The target is an archaeal HTH HARE-type domain-containing protein.

Target sequence: MTTMPLRGSAFERIRDVVTEHGTGEPLTAREILCLLDESDAHEEFESTHEIATVLGRRAQAGDVTVIRSSPYRYEL

Starting nanobody, numbered sequentially along the chain: EVQLLESGGGEVQPGGSLRLSCAASGFAISSKAMSWYRQAPGKQREWVSIIFKNGFPIYAESVKGRFTISRDNAKNTLYLQMSSLRAEDTAVYYCARFARREKTGNRISFERYWGQGTLVTVKP

Predicted starting complex, target first:
Amino acid sequence: MTTMPLRGSAFERIRDVVTEHGTGEPLTAREILCLLDESDAHEEFESTHEIATVLGRRAQAGDVTVIRSSPYRYEL
Amino acid sequence: EVQLLESGGGEVQPGGSLRLSCAASGFAISSKAMSWYRQAPGKQREWVSIIFKNGFPIYAESVKGRFTISRDNAKNTLYLQMSSLRAEDTAVYYCARFARREKTGNRISFERYWGQGTLVTVKP
Repeated sequence: MTTMPLRGSAFERIRDVVTEHGTGEPLTAREILCLLDESDAHEEFESTHEIATVLGRRAQAGDVTVIRSSPYRYEL
Repeated sequence: EVQLLESGGGEVQPGGSLRLSCAASGFAISSKAMSWYRQAPGKQREWVSIIFKNGFPIYAESVKGRFTISRDNAKNTLYLQMSSLRAEDTAVYYCARFARREKTGNRISFERYWGQGTLVTVKP
């Protein structure tokens, strides 16, 4: 069954897409979703909430910096 | 064959404005995310802005409010409108097309195309 990605796999896909674009800037979940769409990875992520959930969990582990602007920005 | 050709660079006074153009051939500019990068002397190339296929733009913090990325699909041309220019904006500016990524084992590869660049000099 492939209807739900594993958390580690989902994070690694987000990180790979963001680093490929080479922005070097903190991004919102919406901006990250746009990058995933450009990379044919959008099928795994249906909403900005899903992205924020994945990145928020990795921020607790120290793998992501969260900037508490409105909306939140993520530094990967 | 995909080609990108930047133009519109030149010398400008601080506070001045320039519009850079990037003429694309070999693909429809609306079909891919398009971006601008710049490289100042002695520095690594840095991202400036990207416009996604759906038209949504994002900008580096250092240029927000001063630069506007746009495109004209009929002319197949990407633009960067620069205003309130500062000395630190002096650089060679490049347009780029986003490369598609595929997984290793499913023939994962990157394709990214760069123009030759156009020089912007902001006089002291």

All structures and outcomes here are computed predictions, unconfirmed by experiment.

## Variant 1: I58R

The binder's I58, in CDR2, rests against target E31. What is the impact of I58R on predicted binding strength?

Result: It falls sharply, and no reliable pose emerges. Arginine beside glutamate looks attractive, but this site may need compact, nonpolar packing more than an opposite charge.

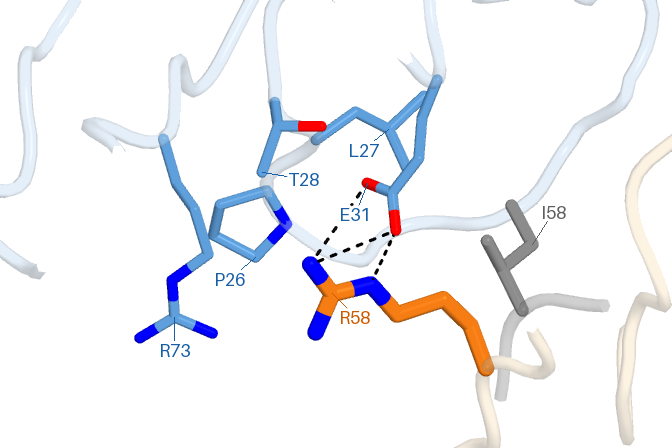
I58R near target L27, E31 and R73, with the old side chain gray, the new one orange and target residues blue. The close-ups each come from a single predicted structure, whose polar contacts are dashed; the text goes by what most predictions agree on, which may be fewer bonds.

## Variant 2: F52Y

F52, in CDR2, packs against target C34, L35 and E38. Is F52Y worth synthesizing for tighter binding?

Result: No, it is predicted to bind far worse, and its placement is uncertain. Tyrosine adds only a hydroxyl, which may be costly to bury against this partly hydrophobic helix face.

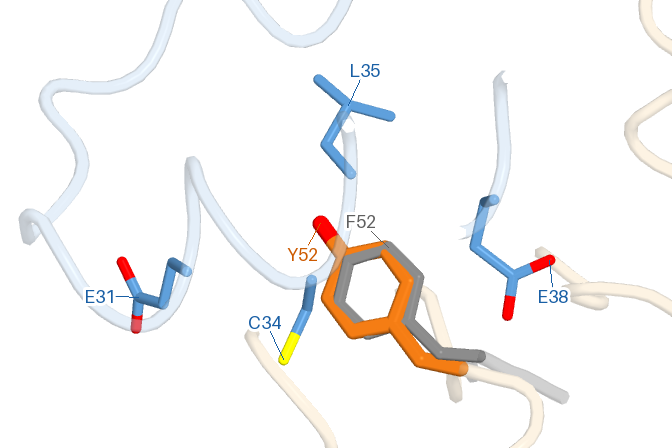
F52Y beside target E31, C34, L35 and E38.

## Variant 3: F52E

Does F52E, replacing that same ring on target C34, L35 and E38, favour binding or disfavour it?

Result: The prediction strongly disfavours it and offers no dependable pose. Glutamate probably sacrifices aromatic packing while repelling target E38.

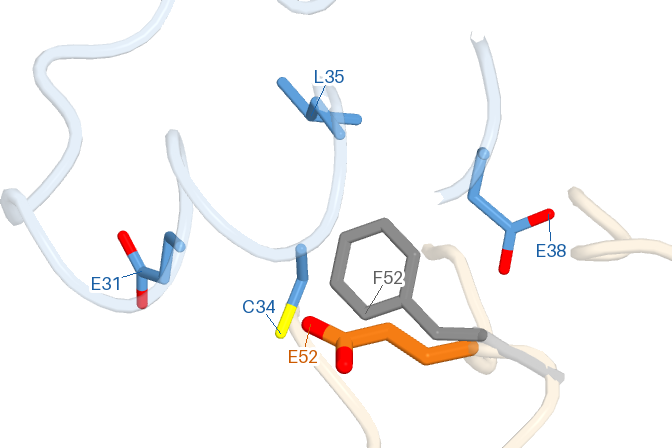
F52E overlaid on the parent pose, near target C34, L35 and E38.

## Variant 4: A33H/I50Q/F110R

A33 in CDR1 packs against target E38 and hydrogen-bonds to it through the backbone. I50 in CDR2 grazes target H21 and L35, while F110 in CDR3 lies against target E20. How does A33H/I50Q/F110R affect binding?

Result: Predicted binding weakens greatly, with no clear pose. Crowding at position 33 or lost hydrophobic contact could be responsible, but the effects cannot be separated.

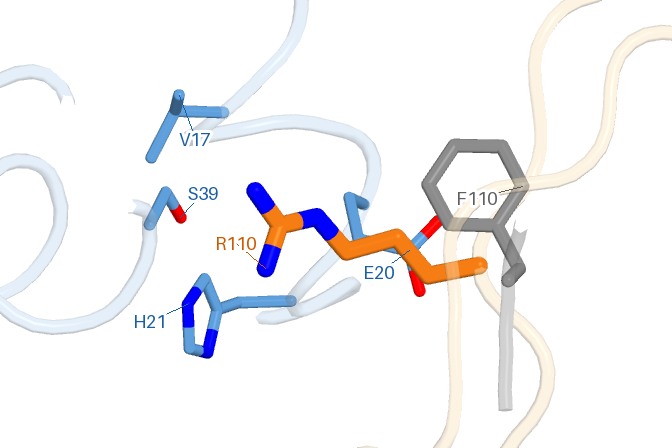
F110R overlaid on the parent pose, near target V17, E20, H21 and S39.

## Variant 5: I58R/F98I/E111N

The binder's I58 contacts target E31. In CDR3, F98 rests on target H21 and E111 has no steady partner. Is I58R/F98I/E111N worth making?

Result: No, it is predicted to bind worse, with an uncertain pose. The drop is smaller than for I58R alone, so the other substitutions may together compensate in part.

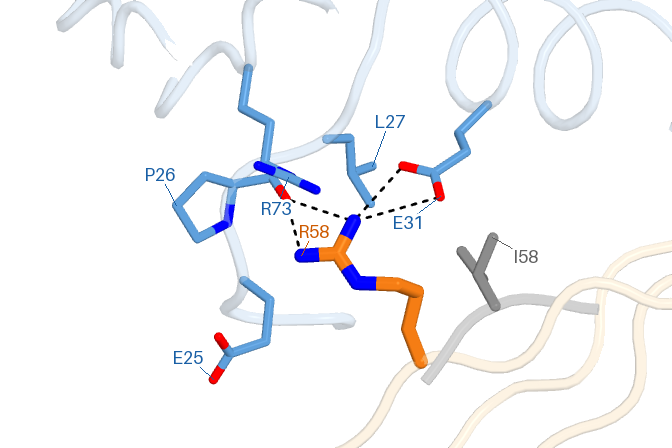
I58R near target E25, L27, E31 and R73.

## Variant 6: N54V/F98K/F110N

N54 in CDR2 brushes target C34, while binder F98 and F110 meet target H21 and E20, respectively. Does N54V/F98K/F110N favour binding?

Result: It strongly disfavours predicted binding, and no convincing pose remains. Trading two interface rings for polar side chains is a plausible cause.

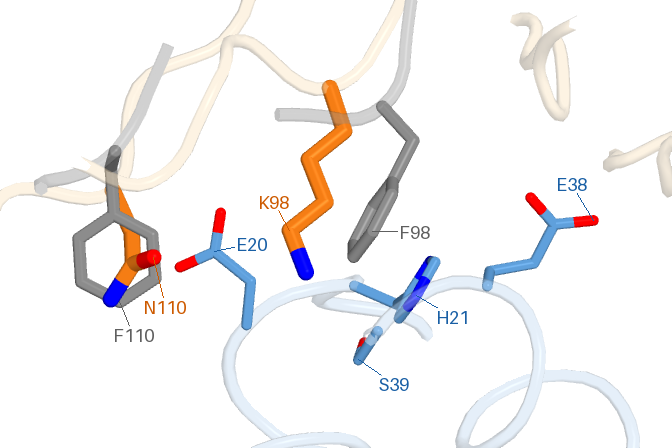
F98K/F110N overlaid on the parent pose, near target E20, H21, E38 and S39.

## Variant 7: N54I

The binder's N54 only skims target C34. What does N54I do to binding strength?

Result: Predicted binding is about the same, so the starting design remains the parent sequence. Binder K53 gains a salt bridge to target D37, but I54 still only skims target C34, probably burying too little surface to matter.

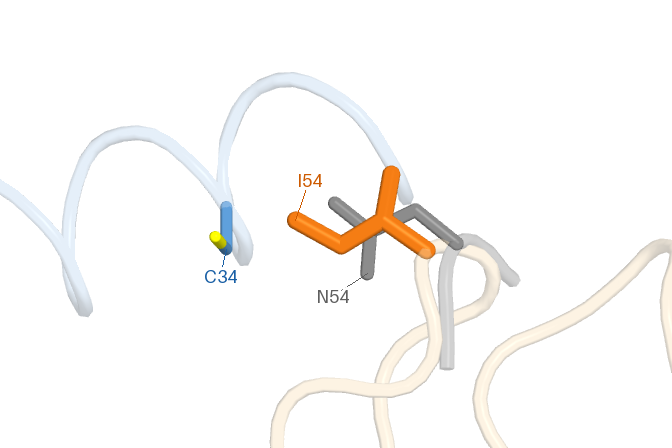
N54I beside target C34.

## Variant 8: F56L/E111N/R112F

F56 in CDR2 lies against target R30 and E31. In CDR3, E111 lacks a steady contact and R112 hydrogen-bonds to the backbone of target E20. Is F56L/E111N/R112F worth synthesizing?

Result: Likely yes. Predicted binding improves, and this becomes the parent sequence. L56 lightly touches target R30, E31 and C34, and N111 remains unengaged. F112 and F110 both pack against target H21, and F110 gains a backbone hydrogen bond to target E20. Meanwhile, binder F98 leaves target H21, and binder K53 loses its backbone bond to target E38. Aromatic packing around the histidine may explain the gain, though no substitution is tested alone.

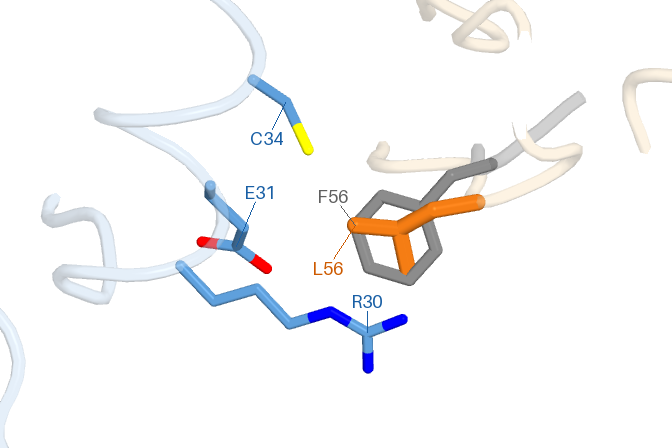
F56L beside target R30, E31 and C34.

## Variant 9: L56D/F110E/F112T

The binder's L56 grazes target R30, E31 and C34. Its F110 covers target V17, E20, H21 and S39, with F112 also on that histidine. Does L56D/F110E/F112T help or hinder binding?

Result: It greatly hinders predicted binding. The pose shifts and D56 forms a salt bridge with target R30, but neither E110 nor T112 holds a steady contact. The lost aromatic packing probably outweighs the new charge pair.

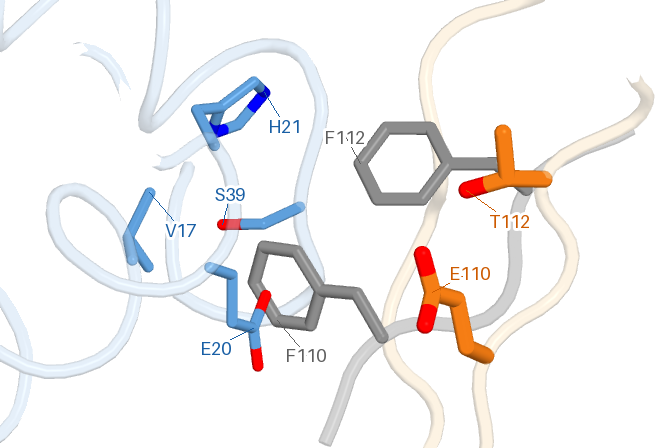
F110E/F112T near target V17, E20, H21 and S39.

## Variant 10: I50P/Y59K/S109R

I50 and Y59 in CDR2 and S109 in CDR3 lightly touch target L35, E25 and E20, respectively. What is the impact of I50P/Y59K/S109R?

Result: Computed binding strength drops steeply, leaving no reliable pose. Such faint contacts do not explain this, but proline may distort the strand leading into CDR2.

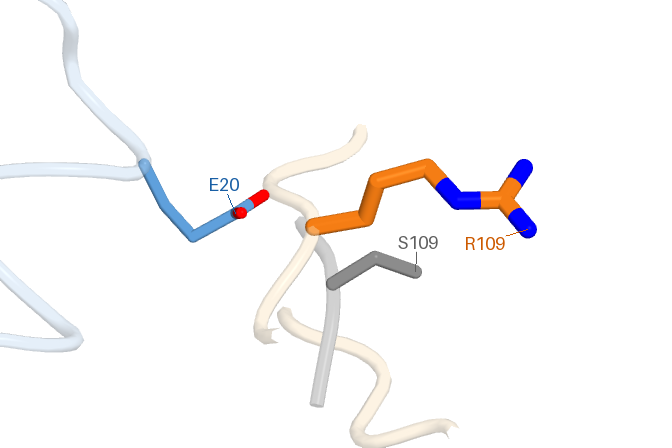
S109R overlaid on the parent pose, near target E20.

## Variant 11: A33D/R101Y/F110R

The binder's A33 holds target E38. In CDR3, R101 brushes target S39, D40 and H42, and F110 covers the patch around target H21. Does A33D/R101Y/F110R merit synthesis?

Result: No, it is expected to bind far worse. In a different pose, D33 forms a salt bridge with target R73, R110 pairs with target E25 and E31, and Y101 meets target R30, E31 and C34. These contacts apparently cannot replace the original fit.

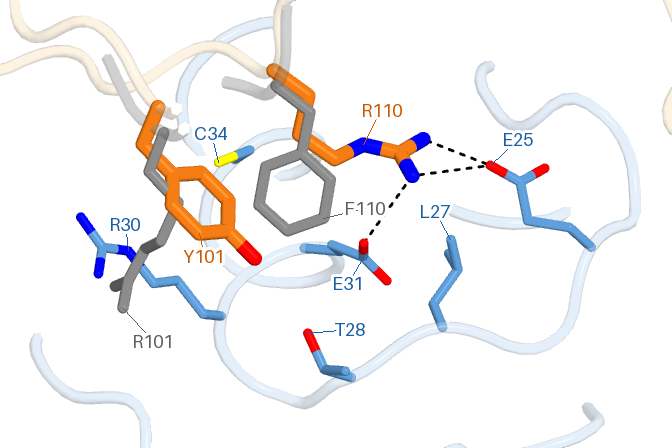
R101Y/F110R near target E25, R30, E31 and C34, with the parent overlaid on the new pose.

## Variant 12: K53H/L56Q/I58N

In CDR2, K53 rests on target E38, L56 skims target R30, E31 and C34, and I58 packs against target E31. Does K53H/L56Q/I58N favour binding or disfavour it?

Result: It is strongly disfavoured in the prediction, and its placement is unclear. Losing positive charge and nonpolar surface together may loosen CDR2 from this acidic helix.

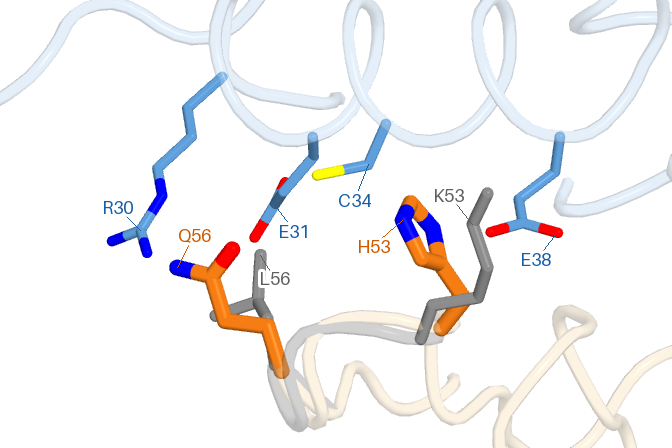
K53H/L56Q overlaid on the parent pose, near target R30, E31, C34 and E38.

## Variant 13: K53D

The binder's K53 lies against target E38. How does the charge reversal K53D affect binding strength?

Result: Predicted strength decreases. The pose shifts, with D53 forming a salt bridge to target R30 and touching target C34. Other contacts form too, but binder A33 and I58 lose their packing, and binder E61 loses its backbone bond to target E25. Repulsion from target D37 and E38 may drive the move.

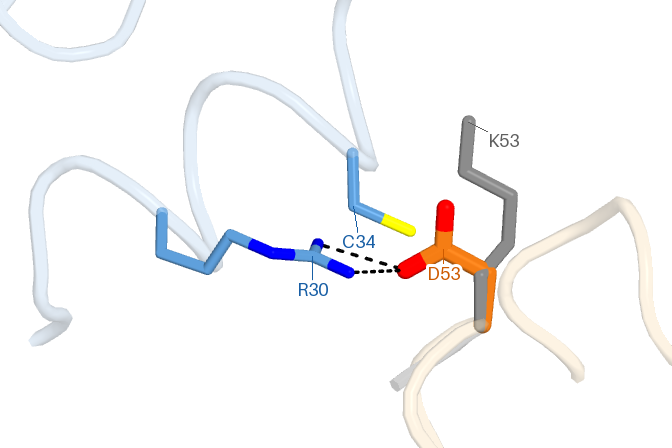
K53D near target R30 and C34, with the parent overlaid on the new pose.

## Variant 14: N54R/I58V/Y59F

In CDR2, N54 grazes target R30 and C34, I58 rests on target E31, and Y59 brushes target E25. Is N54R/I58V/Y59F worth making?

Result: No, modelled binding is far weaker. R54 and F59 have no steady partners, V58 still meets target E31, and binder F98 regains target H21. These modest changes do not explain so large a loss.

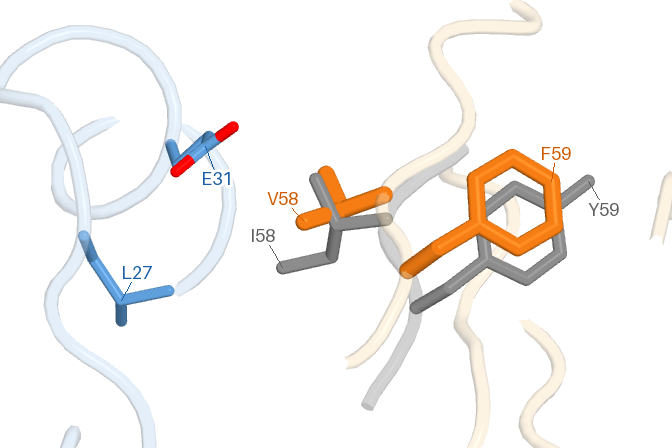
I58V/Y59F near target L27 and E31.

## Variant 15: A33G

A33 in CDR1 both packs against target E38 and makes a backbone hydrogen bond to it. Does A33G, which removes a methyl group, favour binding?

Result: It favours predicted binding and joins the parent sequence. G33 gives up the packing but keeps the hydrogen bond, and binder K53 recovers its own backbone bond to target E38. The extra room probably lets this glutamate settle against both loops.

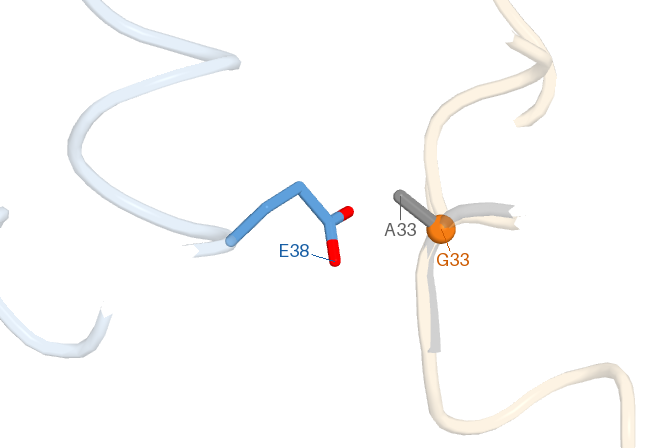
A33G beside target E38.

## Variant 16: F52T

The binder's F52 still sits on target C34, L35 and E38. What is the impact of F52T?

Result: Predicted binding strength falls sharply, with no dependable pose. Threonine is probably too small and polar to replace the ring.

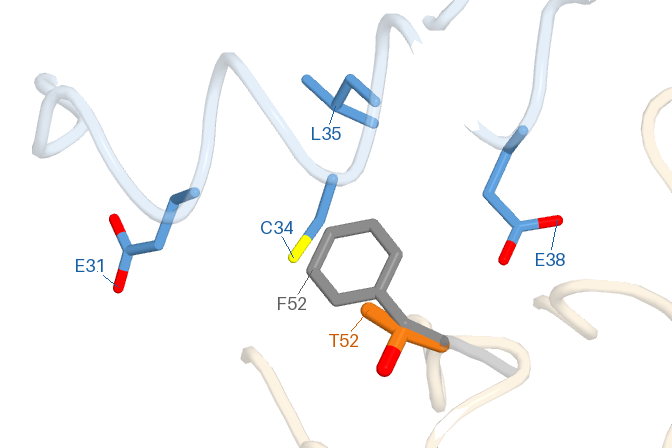
F52T overlaid on the parent pose, near target C34, L35 and E38.

## What the target wants

The best design carries A33G/F56L/E111N/R112F. It is predicted to bind far better than the start, with moderate confidence in the modelled interface.

Final sequence: EVQLLESGGGEVQPGGSLRLSCAASGFAISSKGMSWYRQAPGKQREWVSIIFKNGLPIYAESVKGRFTISRDNAKNTLYLQMSSLRAEDTAVYYCARFARREKTGNRISFNFYWGQGTLVTVKP

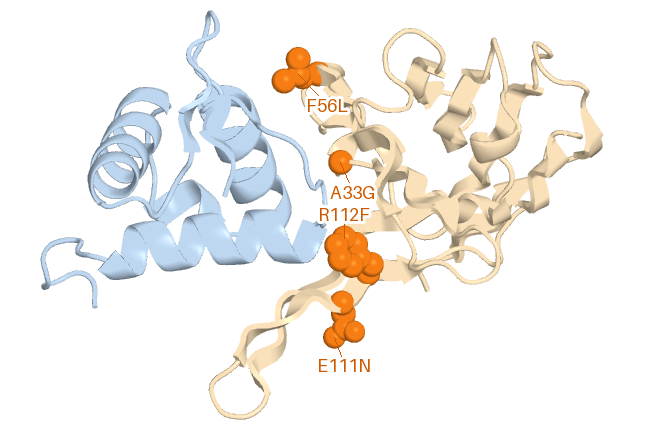
The final complex, with the target pale blue, the binder pale orange and side chains that differ from the start as orange spheres.

The predictions favour phenylalanine at binder position 52, against target C34, L35 and E38, where even tyrosine fares badly. They favour glycine at 33 and lysine at 53, both making backbone hydrogen bonds to target E38, with the lysine also pairing with target D37. Isoleucine at 58 suits target E31.

Around target H21, the predictions favour aromatic rings at binder positions 110 and 112, although that evidence comes from combined substitutions. The binder's framework residues Y37, W47 and E61 engage the target from H21 to E25, but remain untested.

The changes to avoid, on these predictions, are polar replacements for the interface rings, an acid at binder position 53 and arginine at 58. Although the target surface is acidic, close nonpolar packing and backbone hydrogen bonds appear to serve it better than added charge.